User: My target is a carrier domain-containing protein from Paenibacillus woosongensis, possibly just one domain of it.

Target: MDMRRIVLELIEKVLESQNSLNPDENLVDQGLDSIKTIQFIVQLEEKIGITIADDDLLMENFDRIEKIISLIDKNLVK

Starting nanobody: QVQLVESGGGSVQAGGSLRLSCAASGNVDNIVYHGWFRQAPGKEREGVAALRLIDNKWWYADSVKGRFTVSLDNAKNTVYLQMNSLKPEDTALYYCAARELEVSSSGGNSLLKGYWGQGTQVTVSA

Here is the predicted structure of the unmutated complex.
């Protein structure tokens, strides 16, 4: 199963969303504030076993699904 | 700056127990996450258990639920992983991780800083 589904499920979990997430829209506009972004990051790292570089943990890197996927791909380098 | 040191690893027969420790030192006031990860030879690293101080929740991988327990001793800044009913499949290098909330960043607005311990070996014999 692809990484996009995992990311969407985790974002919906941290948002505790009563509404379906729109994956093509800005996530901050849908409620992903800095605290929830931190919650998402630690849950992502534990779920897939990666560690995202500190310098990449910027709010702007998590405001869209495609950016999150690109960041994960960058950090899967073994 | 934070330093993490694991201890408590060793060899045990299947069904046995071990307790791992992760002592944190340095400026620990802003730690918001303590996690345990493991890596067996030839395998991908995987998350094992975590204490998420950011939302006061615990997390366990399905493979360890009911057998492993994570806890924190705030007075000692030490996180423990109690491992019961150990199986040969639990054999791995175990290491702790922490995430510190960044109050201020010199290079931008980074949300977190990460720290890793050196690892401690757990070996479970059949």
């Amino acid at each position: 199963m692809d990484m996009r589904r995992i990311v969407l499920e985790l974002i919906e979990k941290v948002l505790e969303s009563q509404n379906s997430l729109n994956p093509d829209e800005n996530l901050v506009d849908q409620g992903l504030d800095s605290i929830k972004t931190i919650q998402f990051i630690v849950q992502l790292e534990e779920k897939i076993g990666i560690t995202i570089a500190d310098d990449d943990l910027l709010m702007e890197n998590f405001d869209r699904i495609e950016k999150i996927i690109s960041l994960i791909d960058k950090n899967l380098v073994k | 700056q934070v330093q993490l040191v694991e201890s408590g690893g060793g060899s045990v027969q299947a069904g046995g127990s071990l307790r791992l420790s992760c002592a944190a030192s340095g400026n620990v006031d802003n730690i918001v996450y303590h996690g345990w990860f493991r890596q067996a030879p030839g395998k991908e690293r995987e998350g094992v258990a975590a204490l998420r101080l950011i939302d006061n929740k615990w997390w366990y991988a399905d493979s360890v639920k009911g057998r492993f327990t994570v806890s924190l001793d705030n007075a000692k800044n030490t996180v423990y992983l109690q491992m019961n009913s150990l199986k040969p499949e639990d054999t791995a290098l175990y290491y702790c991780a922490a995430r510190e909330l960044e109050v201020s960043s010199s290079g931008g607005n980074s949300l977190l800083k990460g720290y890793w311990g050196q690892g401690t070996q757990v070996t479970v014999s059949a």

Where is the site?

Reply: It spans a mostly helical surface, with target I35, I38, V42, L57, L58 and M59 beside acidic E45, E46, D54 and D55. All structures and outcomes here are computed predictions, untested by experiment. Numbering is sequential along each chain, not by an antibody scheme.

User: The first step is S110F with K113Y in CDR3. Binder S110 hydrogen-bonds to the backbone of target D54, a residue K113 only grazes. Is the effect enhancing, neutral or detrimental?

Reply: Strongly detrimental, by prediction. No reliable binding pose emerges, and neither mutation can be blamed alone.

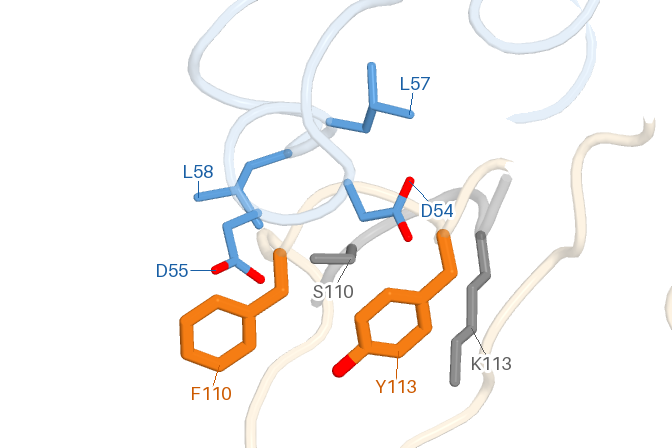
S110F and K113Y overlaid on the earlier pose, with old side chains gray, new ones orange, and target D54, D55, L57 and L58 blue. In every panel, a dashed line is a polar contact in that particular model; the text counts only contacts that most of the models share.

User: Next come S110G and G114S, where CDR3's G114 hydrogen-bonds to target D54 through its backbone. Which binds more tightly, variant or start?

Reply: The variant is predicted to, and becomes the current lead. Binder G110 loses its hydrogen bond, while S114 keeps the backbone bond and adds another to target D54. Elsewhere, binder R52 and L111 gain contacts as Y33 and F37 lose some. A hydroxyl meeting a carboxylate plausibly helps, though this step doesn't separate the mutations.

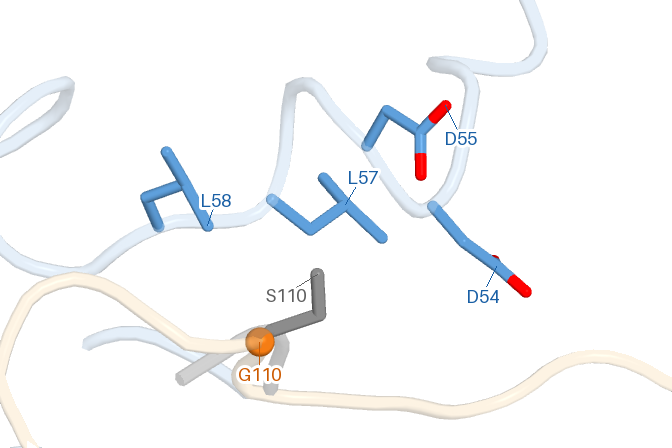
S110G beside target D54, D55, L57 and L58.

User: CDR1's Y33 rests against target V42. CDR3's L111 contacts target S34, I38, L57, L58 and M59, with a backbone hydrogen bond to L57. After Y33M and L111P, is binding more or less avid?

Reply: Much less avid, the prediction suggests, with no dependable pose. Proline lacks an amide hydrogen and could disrupt the backbone pairing, but Y33M may contribute.

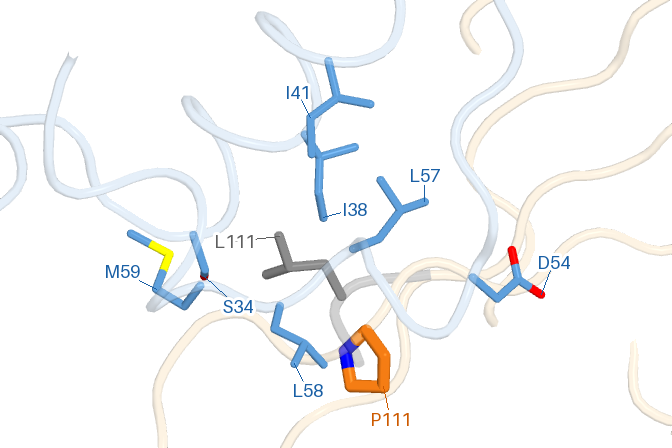
L111P overlaid on the earlier pose, near target I38, L57 and M59.

User: CDR3's L112 lies against target I38 and L57. Briefly, what is the expected effect of L112I?

Reply: It is expected to diminish binding greatly. Isoleucine touches the same residues, so the contacts don't explain the loss.

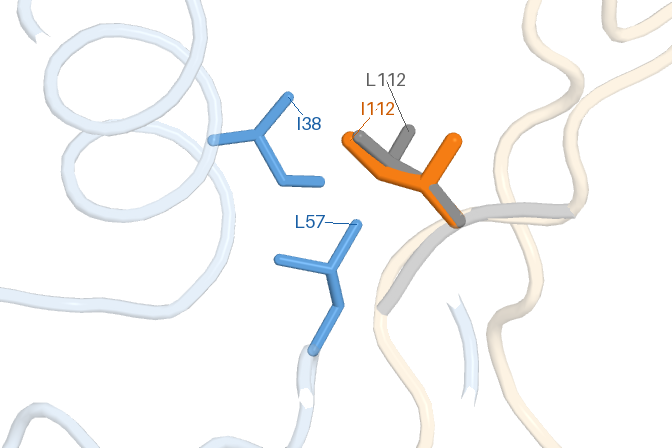
L112I beside target I38 and L57.

User: CDR2's A50 just brushes target E46. Report the expected outcome of A50N.

Reply: Likely comparable to the current lead, so alanine stays. Asparagine hydrogen-bonds to target E46, perhaps only repaying the cost of displacing water from both groups.

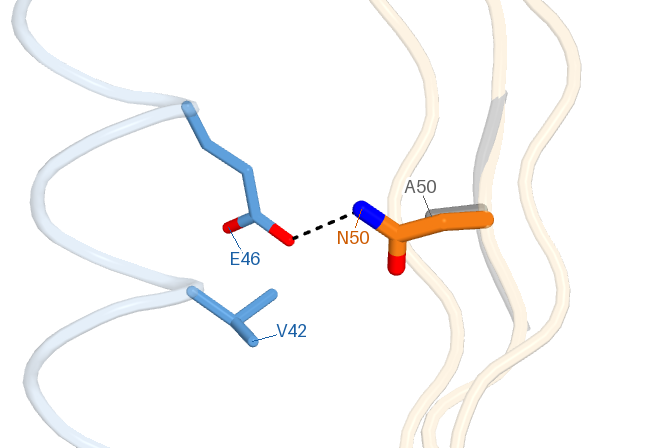
A50N beside target V42 and E46.

User: How is binding affected by L112F, at the leucine touching target I38 and L57?

Reply: Very negatively, in the model. Phenylalanine keeps both contacts and reaches target I41, while binder L111 gains target T37 and F62. Since isoleucine also fares badly, leucine's shape may matter more than added contact.

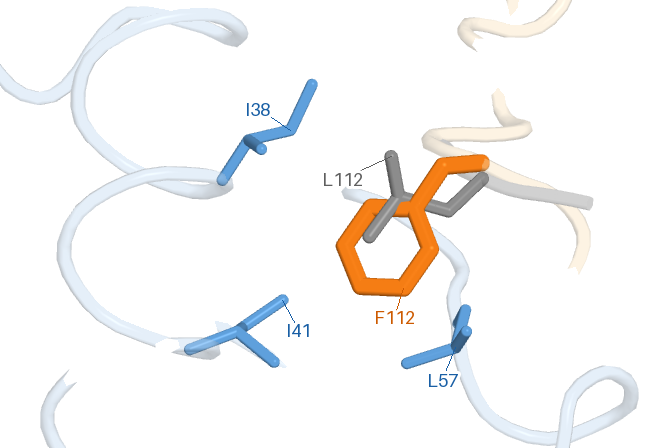
L112F beside target I38, I41 and L57.

User: Binder S114 hydrogen-bonds to target D54 through backbone and side chain. How would you classify S114K?

Reply: As strongly detrimental to predicted affinity. Lysine keeps the backbone bond, forms a salt bridge with target E45 and touches T51. However, the hydroxyl's bond disappears, and binder R52 and L111 lose some packing, which may outweigh the gains.

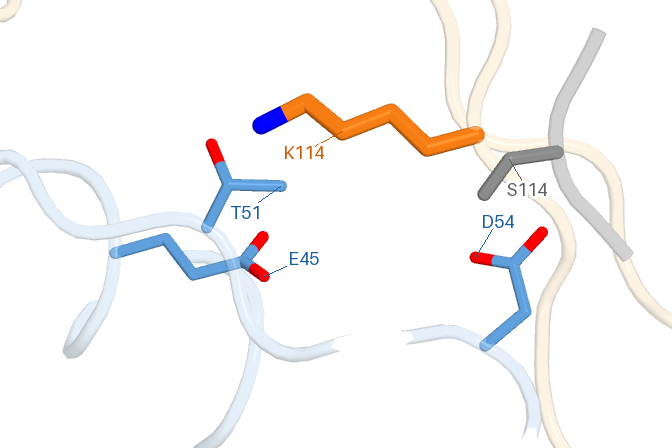
S114K beside target E45, T51 and D54.

User: Binder Y33 touches target V42, and CDR3's R99 forms a salt bridge with target E45. Which binds more tightly, the current lead or Y33L with R99S?

Reply: The current lead, by a wide predicted margin. The variant has no convincing pose. Losing the charge pair is a possible cause, though this step cannot isolate it.

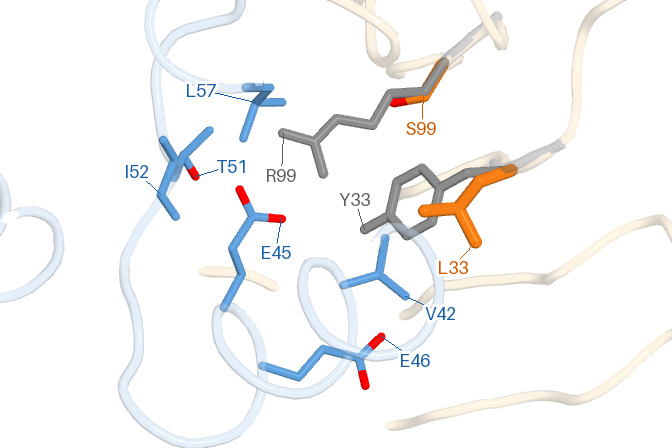
Y33L and R99S overlaid on the earlier pose, near target V42, E45 and E46.

User: CDR1's V28 makes no lasting contact, while binder L111 sits in the target's hydrophobic patch. More or less avid after V28T and L111R?

Reply: Far less avid, as modelled. Binder T28 stays out of contact. R111 touches target L58 and bonds to D54's backbone, but loses leucine's other contacts, including the backbone pairing. A charge probably suits this patch poorly, although V28T isn't assessed alone.

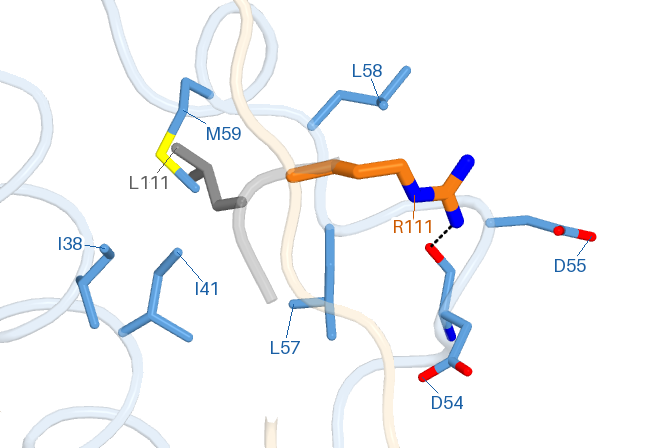
L111R beside target I38, D54, L57 and L58.

User: Binder G110 only skims target L57 and L58. What should I expect from G110R?

Reply: It is expected to enhance binding, and this variant becomes the current lead. Arginine hydrogen-bonds to target D54's backbone, forms a salt bridge with target D55 and lies against L58. Its long, positively charged side chain seems suited to this boundary between acidic and hydrophobic surface.

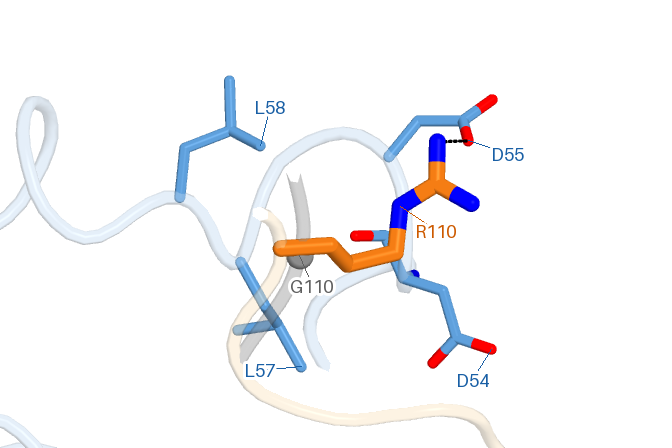
G110R beside target D54, D55, L57 and L58.

User: Report the expected outcome of R99P, replacing the arginine paired with target E45.

Reply: Likely severely impaired relative to the current lead. No trustworthy pose appears. Proline cannot make the salt bridge and may also distort the base of CDR3.

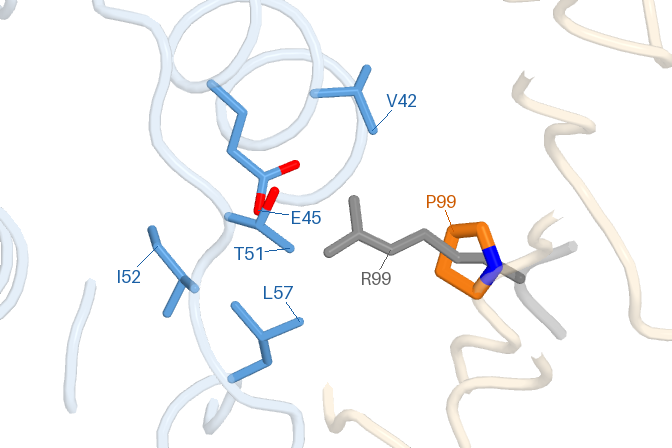
R99P overlaid on the earlier pose, near target E45, T51 and I52.

User: CDR3's G108 has no persistent target contact. How is binding affected by G108P?

Reply: Hardly at all, by prediction, so glycine stays. Proline makes no lasting contact either, and the loop apparently tolerates its rigidity here.

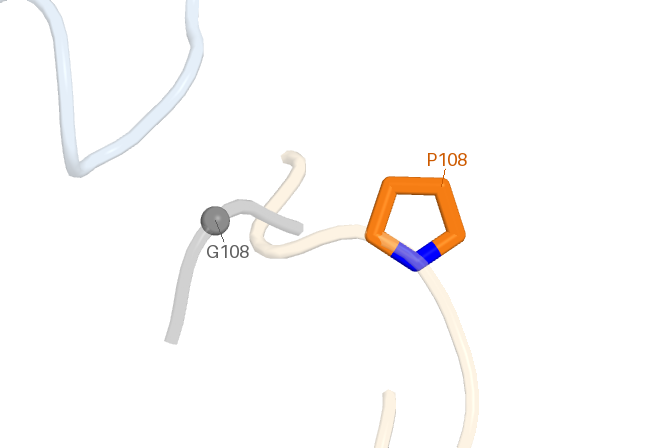
G108P with the old binder overlaid on the new pose and no target residue near enough to draw.

User: Binder R110 engages target D54, D55 and L58. Is R110P enhancing, neutral or detrimental?

Reply: Neutral in the model, and the current lead keeps arginine. Proline gives up the hydrogen bond and salt bridge but rests against target D54 and L58. The charge therefore looks dispensable, with packing or loop rigidity perhaps compensating.

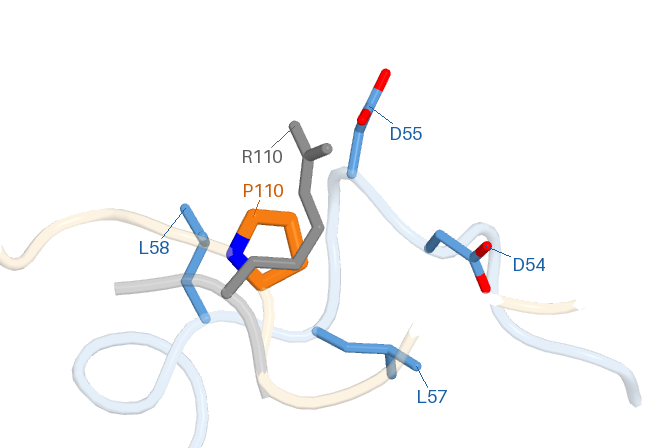
R110P beside target D54, D55, L57 and L58.

User: R99S alone replaces the binder's partner for target E45. Does this variant or the current lead bind more tightly?

Reply: The current lead is predicted to, by far. The variant finds no reliable pose. Serine and proline both failing suggests that arginine's reach and charge matter.

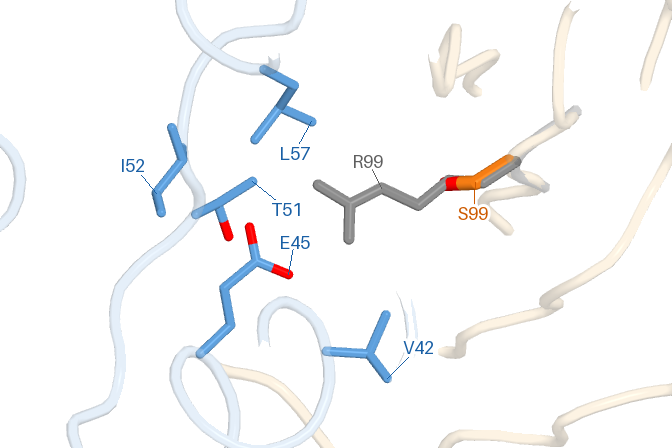
R99S overlaid on the earlier pose, near target E45, T51 and I52.

User: CDR2's R52 touches target V42 and Q43 and forms a salt bridge with E46. Binder L111 occupies the hydrophobic patch. More or less avid after R52F and L111F?

Reply: Much less avid, by prediction, and the pose is uncertain. A lost salt bridge, a crowding ring or both could be responsible.

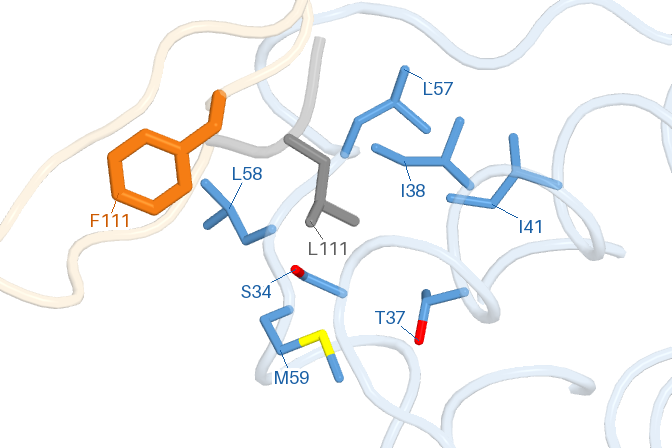
L111F overlaid on the earlier pose, near target I38, L57 and M59.

User: CDR2's I54 contacts target I35, I38 and Q39, with a backbone hydrogen bond to Q39. What is expected from I54L plus L111G, at that same patch-filling leucine?

Reply: Binding is expected to diminish sharply. Binder L54 keeps the packing but not the hydrogen bond, G111 scarcely reaches the patch, and R110 loses its salt bridge. Removing leucine's side chain probably leaves a gap, though I54L may share the blame.

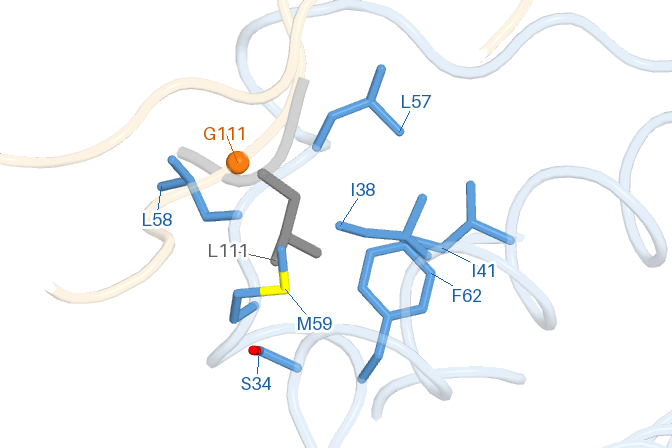
L111G beside target I38, L57, L58 and M59.

User: CDR3's L101 touches target I35, and binder L111 lies against target S34, I38 and L57 through M59. Report the expected outcome of L101F with L111Y.

Reply: Likely greatly impaired. Binder F101 shifts to target I38. Y111 keeps the backbone pairing and adds target T37, I41 and F62. These contacts don't explain the loss, though either ring might strain the fit.

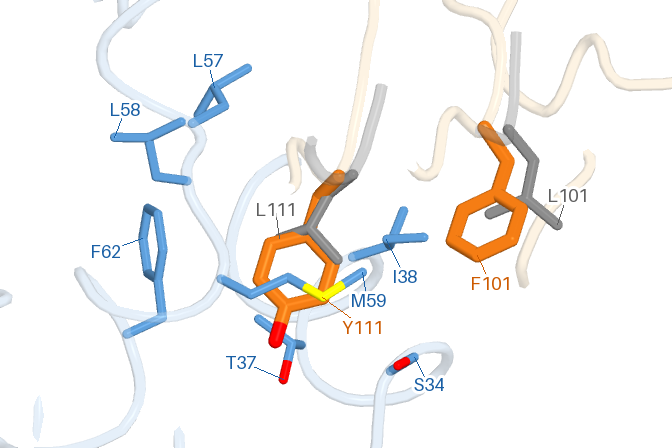
L111Y and L101F beside target T37, I38, L57 and F62.

User: Which design is best overall?

Reply: The one carrying S110R and G114S relative to the start, which it surpasses in predicted binding.

Final sequence: QVQLVESGGGSVQAGGSLRLSCAASGNVDNIVYHGWFRQAPGKEREGVAALRLIDNKWWYADSVKGRFTVSLDNAKNTVYLQMNSLKPEDTALYYCAARELEVSSSGGNRLLKSYWGQGTQVTVSA

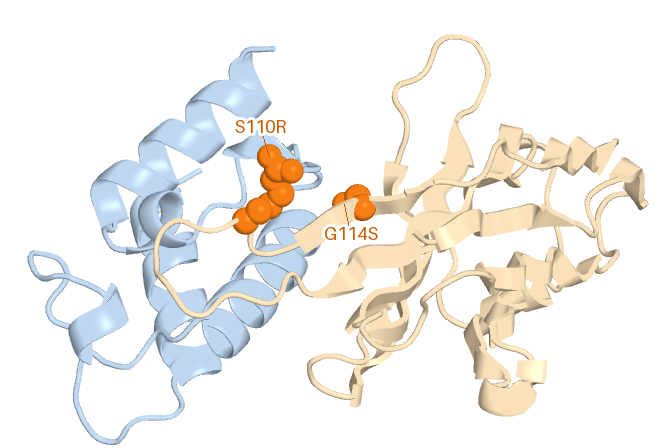
The whole final complex, with the target pale blue, the binder pale orange, and the S110R and G114S side chains as orange spheres.

User: What does this target want from a binder?

Reply: The predictions favor a closely fitted hydrophobic center with polar partners around it. Binder L111 and L112 cover the patch around target I38 and L57, with L111 also pairing backbones. Binder Y33, I54 and L101 add packing, although none is mutated alone.

For the acidic edge, they favor binder R99 facing target E45 and a small hydrogen-bond donor, S114, facing target D54, while binder R52 pairs with target E46. At binder position 110, arginine and proline do comparably well, both touching target L58.

They argue against replacing binder R99, putting isoleucine or phenylalanine at 112, or placing lysine at 114. Every variant altering L111 also fares much worse, though always alongside another mutation. Extra contacts alone are no assurance of better predicted binding.